# Designing a minibinder for Caenorhabditis ASF1

The target is anti-silencing function protein 1 (ASF1), a histone chaperone from Caenorhabditis. Its site is a largely hydrophobic β-sheet face bordered by loops and short helices bearing charged side chains.

Target sequence: MASRVNIVRVEHLDNPAMFNDKFKLEITFEVFEHLPHDLEWELVYVGSGTSREYDQVLDSALVGPIPEGRHKFVFDADHPNIAKIPTDDIVGVSVLLLRCKYNEQEFINMGWFVANEYTDEELKENPPAQPQVDKVGGNGLYELERSGNQERDLNSLAK

The binder is a helical miniprotein of 90 residues.

Starting binder: LEELKEFLKAIEEDEELFEEFRNLDPEAIQAMADYLIENDEEEIEEMRAYVEELIEDSDDDELREVFRRILRIVMLVMRMMRERRREDRQ

Predicted structure:
């Protein structure tokens, strides 16, 4: 499967943004032979690295059938549900995962760090115990995953 | 592990380094992630435990918050490495 599909580029649109803004990702991928079934794309927000129980699927999309060639679409996902995120993990670093499945088998999993920080300097220096989320800016998608994502970019085909 | 311990101690003395992690500077986060992925899972787990200990022992609220941000980076890197191992298995 992975040898037939390659991610060319993922571009994060409208970055930076506020925490409550949508995640907008433009995904460019290449298919090396016709795929008769849909690709299922999922965008997952990792609410806390402590447990998978805090993962939230923000959106999913079915794309297909897909002829050979290069294709592009825009993922337009709602922000995560704050009530499901541990209070201490709302402001700070988190991760956004992009997954792709074919015939119910996942073959792509990429990630980006998301930095959520107050835009007001006073709040940054003295953060309240209860986050004031409407004042949190998402500088959204810092590419900490170059070492990881680049290993699975064009040529993450071992599967 | 000793490199990480020295680095964490340096944060207490170096205001620029402290501010880089307090402000979630992308280059600082990337450098930490690059360092962490060079280690095996057992070594990273030891690092996680050490950072947790520093958080518990710290009485400086600002420093404690910076260590919490580093802890989150460590845990997120561990999560991503585990995801890759599942995909790389043949």
């Amino acid at each position: 499967m992975a040898s037939r599909v390659n991610i060319v580029r993922v571009e994060h649109l409208d970055n930076p943004a506020m925490f409550n803004d949508k995640f907008k990702l433009e995904i460019t991928f290449e298919v090396f032979e016709h795929l008769p079934h849909d690709l299922e794309w999922e965008l997952v927000y990792v609410g806390s690295g402590t447990s998978r129980e805090y993962d939230q699927v923000l959106d999913s999309a079915l794309v297909g059938p897909i002829p050979e060639g290069r294709h592009k679409f825009v993922f337009d996902a709602d922000h995560p549900n704050i009530a499901k995120i541990p209070t201490d993990d709302i402001v700070g670093v988190s991760v956004l995962l992009l997954r792709c499945k074919y015939n119910e088998q996942e073959f792509i999993n990429m990630g980006w760090f998301v930095a959520n920080e107050y835009t007001d300097e006073e709040l940054k220096e003295n953060p309240p115990a209860q986050p004031q989320v409407d004042k949190v800016g998402g500088n959204g998608l810092y590419e900490l995953e170059r070492s990881g994502n680049q290993e699975r970019d064009l040529n993450s085909l071992a599967k | 592990l000793e490199e990480l311990k020295e680095f964490l101690k340096a944060i207490e003395e170096d205001e620029e380094l402290f501010e880089e992690f307090r402000n979630l500077d992308p280059e600082a986060i990337q450098a930490m992630a690059d360092y962490l992925i060079e280690n095996d899972e057992e070594e990273i787990e030891e690092m996680r435990a050490y950072v947790e200990e520093l958080i518990e022992d710290s009485d400086d609220d600002e420093l404690r918050e910076v260590f919490r941000r580093i802890l989150r980076i460590v845990m997120l890197v561990m999560r991503m490495m585990r995801e890759r191992r599942r995909e790389d298995r043949q």

Every structure and binding effect described here is computed, not measured. Each round mutates the best design so far, the incumbent, and is compared with it. Mutations always refer to the binder.

## Round 1: M80F

Binder Met80, in helix 5, rests on target Val95. What does an aromatic ring do here?

Result: Predicted binding is essentially unchanged, and the starting design stays. Phe80 lies against target Leu97, Leu144 and Glu145 instead, apparently trading one hydrophobic contact for comparable ones.

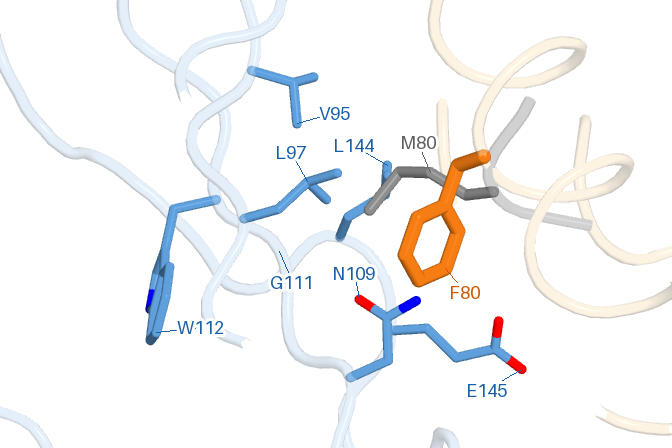
M80F near target Val95, Leu97 and Leu144, with the old side chain gray, the new one orange and target residues blue. Here and below, any dashes link polar atoms that lie close in one sampled model; some don't hold up in repeat predictions, and the text doesn't count them.

## Round 2: L24I/E83R

Binder Leu24, in a loop, touches target Gly92, Val93 and Ala115. Binder Glu83, in helix 5, forms a salt bridge with target Arg52 and a hydrogen bond with Asn109. How do β-branching and charge reversal fare?

Result: The pair is predicted to be deleterious and is dropped. The binder repositions, and Ile24 keeps only target Gly92. Arg83 pairs with target Asp55 but sits near Arg52 and Arg99. Lost packing, charge repulsion or both could be responsible.

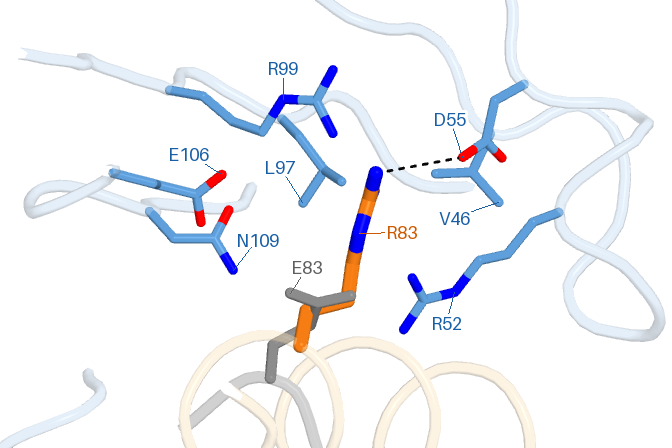
E83R with target Arg52, Asp55, Arg99 and Asn109.

## Round 3: R72Q

Binder Arg72, in helix 5, pairs with target Asp89 and hydrogen-bonds to the Asp88 backbone. What happens with a shorter, neutral amide?

Result: The mutant is predicted to bind much more tightly and becomes the incumbent. Gln72 hydrogen-bonds to target Asp89 and the Val93 backbone while lying against Gly92. An amide both donates and accepts hydrogen bonds, which probably suits this exposed backbone better than arginine does.

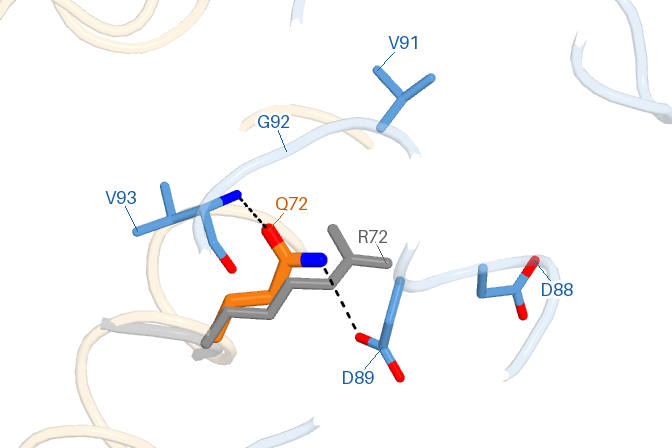
R72Q with target Asp88, Asp89, Gly92 and Val93.

## Round 4: Q30L

Binder Gln30, in helix 3, only grazes target Glu143 and Leu144. Does a hydrophobic replacement matter?

Result: The mutation is predicted to be neutral and is not kept. Leu30 meets the rings of target Phe113 and Tyr142, but the added packing brings no evident benefit.

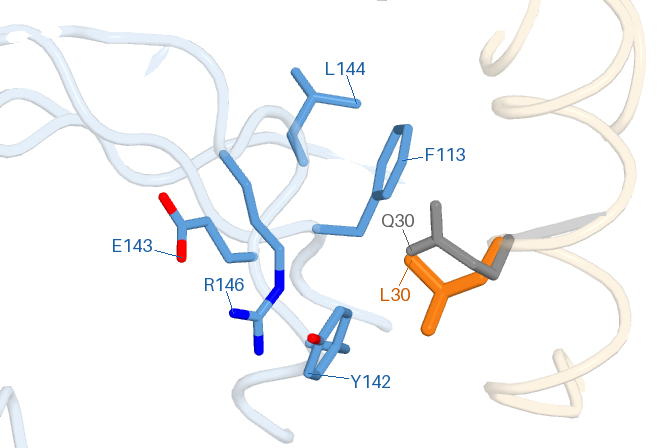
Q30L with target Phe113, Tyr142, Glu143 and Leu144.

## Round 5: E62R/R79Y

In helix 5, binder Glu62 brushes target Glu125. Binder Arg79 pairs with target Asp55 but lies close to Arg52 and Arg99. What follows from reversing one charge and removing the other?

Result: Predicted binding is improved, and both mutations join the incumbent. Arg62 still only brushes target Glu125. Tyr79 hydrogen-bonds to target Asp55 and lies against Val46, Gly49 and Arg52. Tyrosine plausibly adds packing while relieving repulsion, though neither mutation is tested alone.

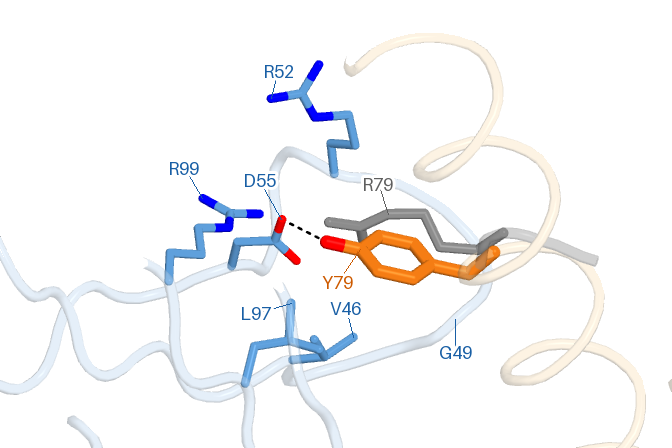
R79Y with target Val46, Gly49, Arg52, Asp55 and Arg99.

## Round 6: E3K/M75A

Binder Glu3, in helix 1, has no lasting contact with the target, while Met75, in helix 5, covers target Gly49 and Thr50. What do a distant charge reversal and a truncation do?

Result: Predicted binding is about the same, so the incumbent stands. Lys3 also stays clear of the target, and Ala75 retains only target Gly49. The long methionine appears dispensable.

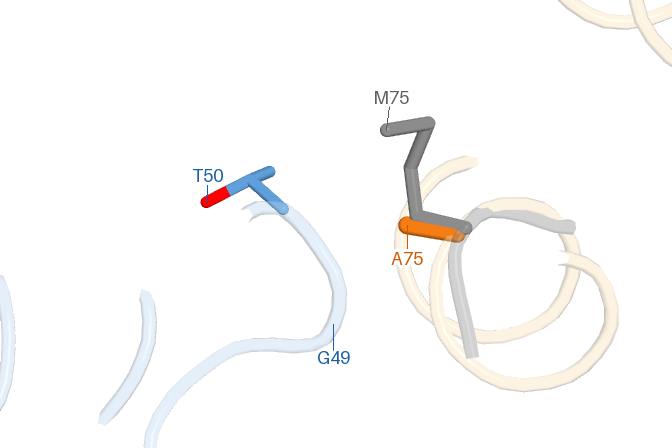
M75A with target Gly49 and Thr50.

## Round 7: R22F

Binder Arg22, in helix 2, forms salt bridges with target Glu121 and Glu125, close to the positive Lys124. How does phenylalanine compare?

Result: The swap is predicted to be neutral and is set aside. Phe22 leans on target Lys124 and Glu125. Exposed salt bridges often contribute little, and new packing with less repulsion may offset their loss.

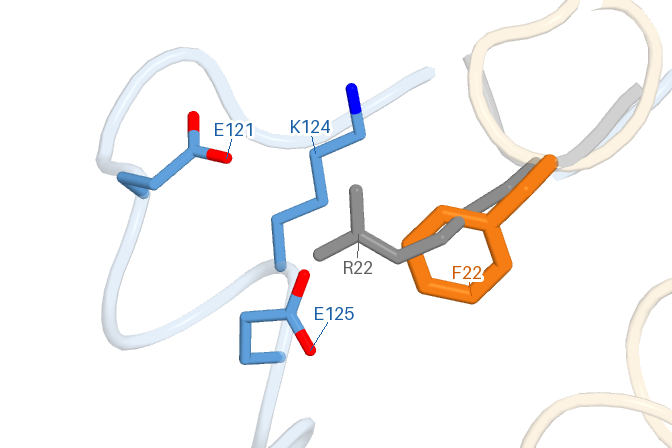
R22F with target Glu121, Lys124 and Glu125.

## Round 8: E20K

Binder Glu20, in helix 2, makes no persistent contact with the target. Does its charge matter?

Result: Predicted binding is effectively unchanged, and the incumbent remains. Lys20 finds no partner either, as expected for a position outside the interface.

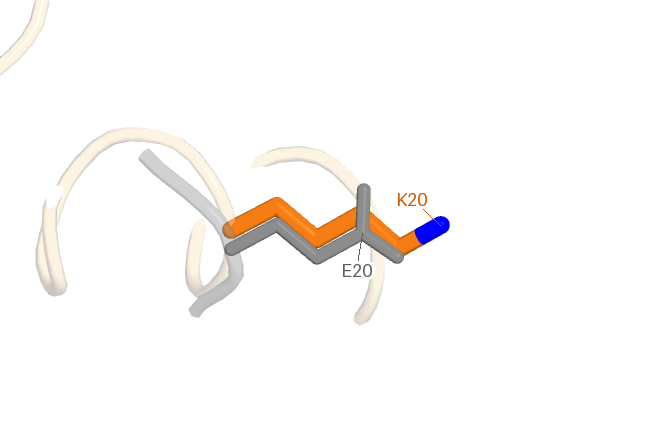
E20K, with no target residue near enough to draw.

## Round 9: R22K/L24A

Binder Arg22 pairs with target Glu121 and Glu125, and binder Leu24 now touches target Gly92 and Ala115. What is the effect of shortening both?

Result: This design is predicted to bind more weakly and is discarded. Lys22 loses the salt bridges but hydrogen-bonds to the target's Lys124 backbone. Ala24 hardly reaches the target, and binder Asn23 loses its hydrogen bond to target Lys124. Since position 22 tolerates phenylalanine, lost leucine packing is the likelier cause.

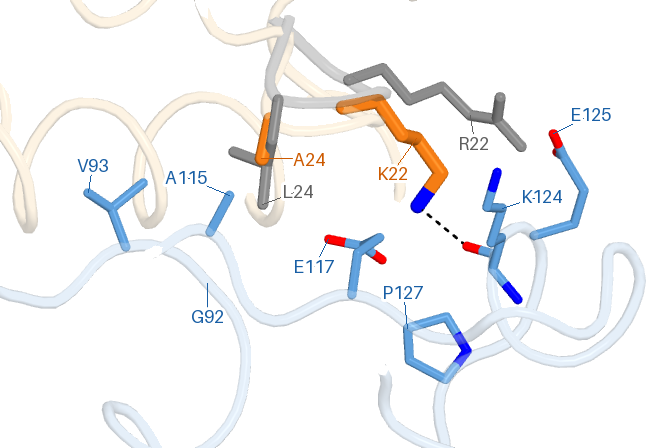
R22K/L24A with target Gly92, Ala115, Lys124 and Glu125.

## Round 10: L76W/R84E

In helix 5, binder Leu76 nestles among target Gly49, Val93, Ser94, Val95 and Phe113, while binder Arg84 skims target Glu145 and Arg146. How does the site respond to a larger ring and a reversed charge?

Result: Predicted binding is reduced, and neither mutation is kept. Trp76 retains only target Val95 and Phe113, and Glu84 has no regular partner. The binder shifts, and its Met80 loses contact with target Leu97 and Leu144, suggesting that tryptophan is too bulky here.

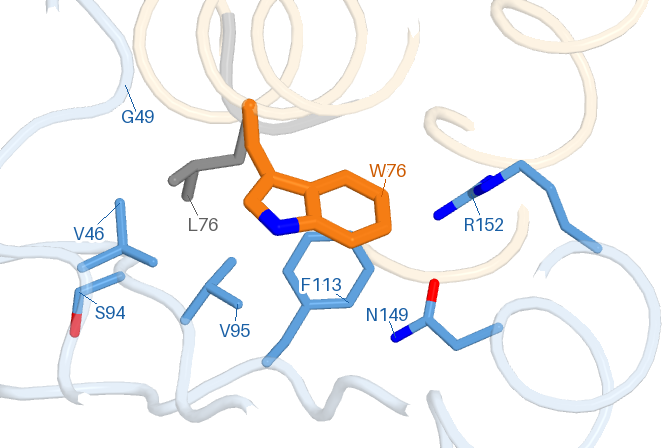
L76W with target Gly49, Ser94, Val95 and Phe113.

## Round 11: L24F/A33I

Binder Leu24 sits against target Gly92 and Ala115, and binder Ala33, in helix 3, against target Phe113. What does enlarging both do?

Result: The pair is predicted to be strongly deleterious and is dropped. Phe24 adds contacts with target Val93 and Glu117, and Ile33 with target Ser147. These gains do not explain the outcome, although crowding at either position is possible.

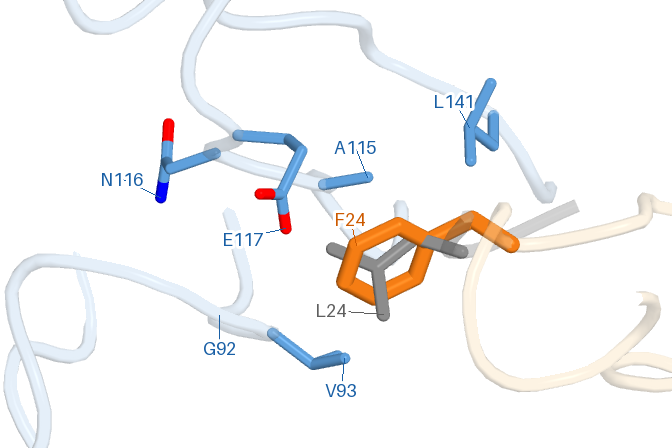
L24F with target Gly92, Val93, Ala115 and Glu117.

## Round 12: R62I/I73A

In helix 5, binder Arg62 lightly touches target Glu125, and binder Ile73 rests on target Val93. What happens when the first turns hydrophobic and the second shrinks?

Result: Predicted binding is greatly reduced, so the incumbent holds. Ile62 makes no lasting contact, Ala73 touches target Phe113 instead of Val93, and binder Arg22 loses its salt bridges. A gap left beside target Val93 may be responsible, but a role for position 62 cannot be excluded.

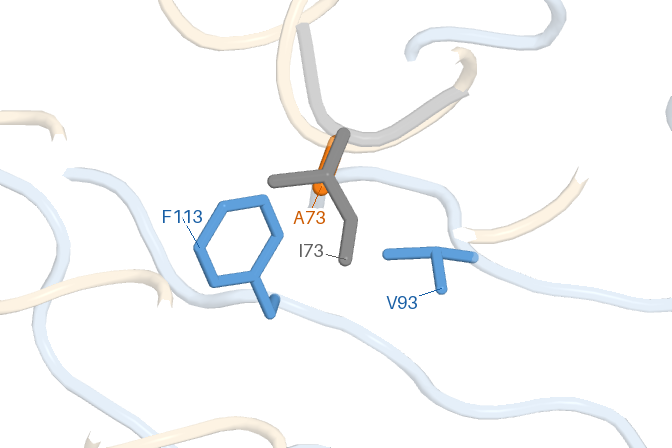
I73A with target Val93 and Phe113.

## Round 13: L24R/E83A

Binder Leu24 contacts target Gly92 and Ala115, and binder Glu83 pairs with target Arg52. What comes of adding a charge at one position and removing it at the other?

Result: The design is predicted to bind far more weakly and is not kept. Arg24 forms a salt bridge with target Glu117 and a hydrogen bond to the Asn116 backbone, but leaves Gly92. Ala83 loses touch with the target, and binder Asn23 lets go of target Lys124. The new polar contacts seem insufficient to repay these losses.

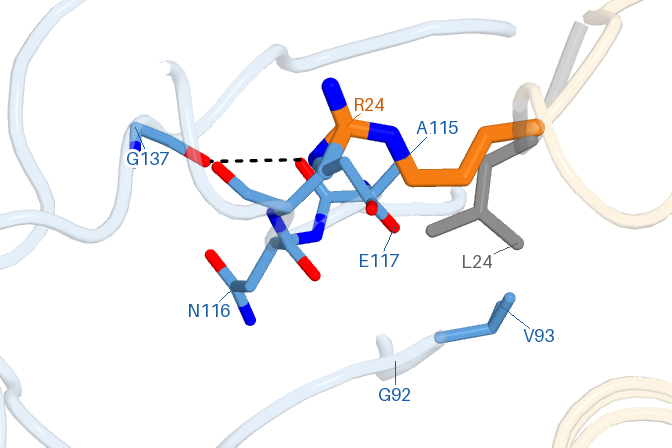
L24R with target Gly92, Ala115, Asn116 and Glu117.

## Round 14: Q72T/M75H

Binder Gln72 hydrogen-bonds to target Asp89 and the backbone of Asp88, Val91 and Val93. Binder Met75 lies over target Gly49 and Thr50. How do two polar replacements compare?

Result: Together they are predicted to be deleterious, and the incumbent stays. The binder moves, with His75 preserving methionine's contacts and Thr72 merely touching target Val93. Threonine is probably too short to reproduce glutamine's hydrogen bonds.

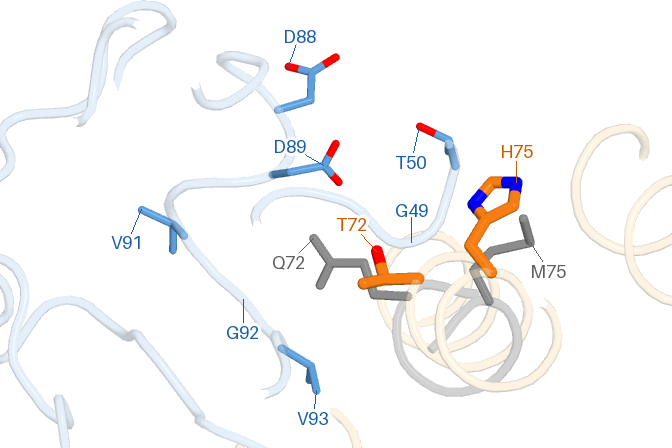
Q72T/M75H with target Gly49, Thr50, Asp89, Val91 and Val93.

## Round 15: R84Q/E87L

In helix 5, binder Arg84 grazes target Glu145 and Arg146, and binder Glu87 sits near the likewise negative target Glu106. What does removing both charges do?

Result: The pair is predicted to be beneficial and is carried forward. Gln84 has no lasting partner, while Leu87 lies against target Glu106 and Asn109. Binder Glu83 regains a hydrogen bond to target Asn109. Replacing repulsion with packing at position 87 is a plausible explanation, though the mutations are not separated.

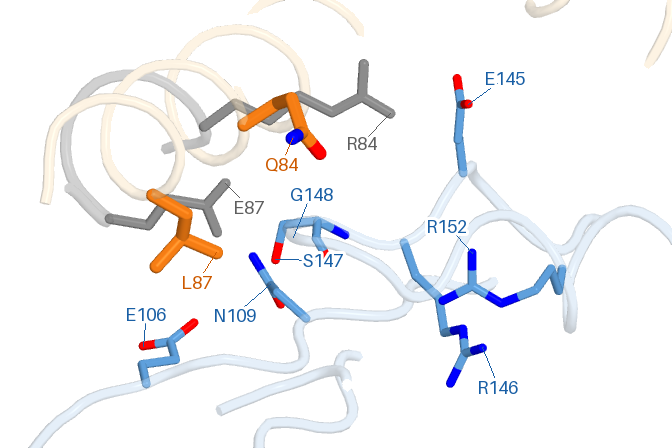
R84Q/E87L with target Glu106, Asn109, Glu145 and Arg146.

## The best design: E62R/R72Q/R79Y/R84Q/E87L

Final binder: LEELKEFLKAIEEDEELFEEFRNLDPEAIQAMADYLIENDEEEIEEMRAYVEELIEDSDDDRLREVFRRILQIVMLVMYMMREQRRLDRQ

This design is predicted to bind much more tightly than the starting one, with a confidently modelled interface. In this model, binder Arg62 forms a salt bridge with target Glu125.

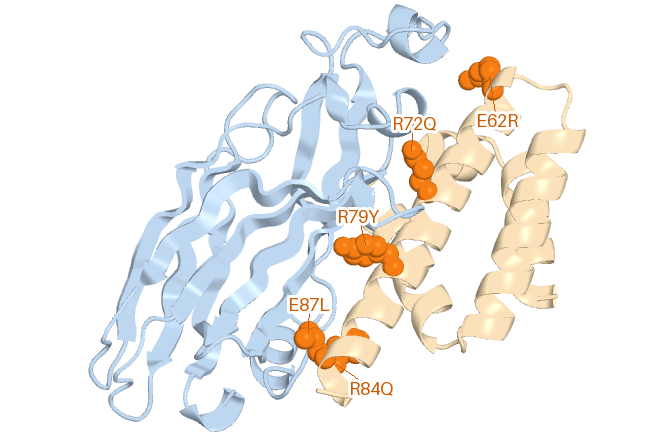
The final complex, with the target pale blue, the binder pale orange and side chains that differ from the start as orange spheres.

## What this target wants

Binder helix 5 carries most of the interface. The clearest predicted preference is glutamine at position 72, hydrogen-bonding to target Asp89 and the nearby backbone. The predictions also favor medium-sized aliphatic side chains at binder positions 73 and 76, over target Val93, Val95 and Phe113, with methionine or phenylalanine at 80.

Beside target Arg52, Asp55 and Arg99, they favor binder Tyr79 and Glu83, and beside target Glu106, binder Leu87. Outside helix 5, they favor Leu24 against target Gly92 and Ala115, and possibly the small Ala33 against target Phe113. These preferences rest on paired mutations and are less certain. Binder positions 3, 20, 22, 30 and 75 appear more tolerant.

The predictions argue against replacing binder Leu24, enlarging Leu76, shrinking Ile73 or placing arginine beside the target's arginines. They favor side chains that fit the local shape and hydrogen-bonding groups, since extra contacts or salt bridges alone do not reliably improve predicted binding.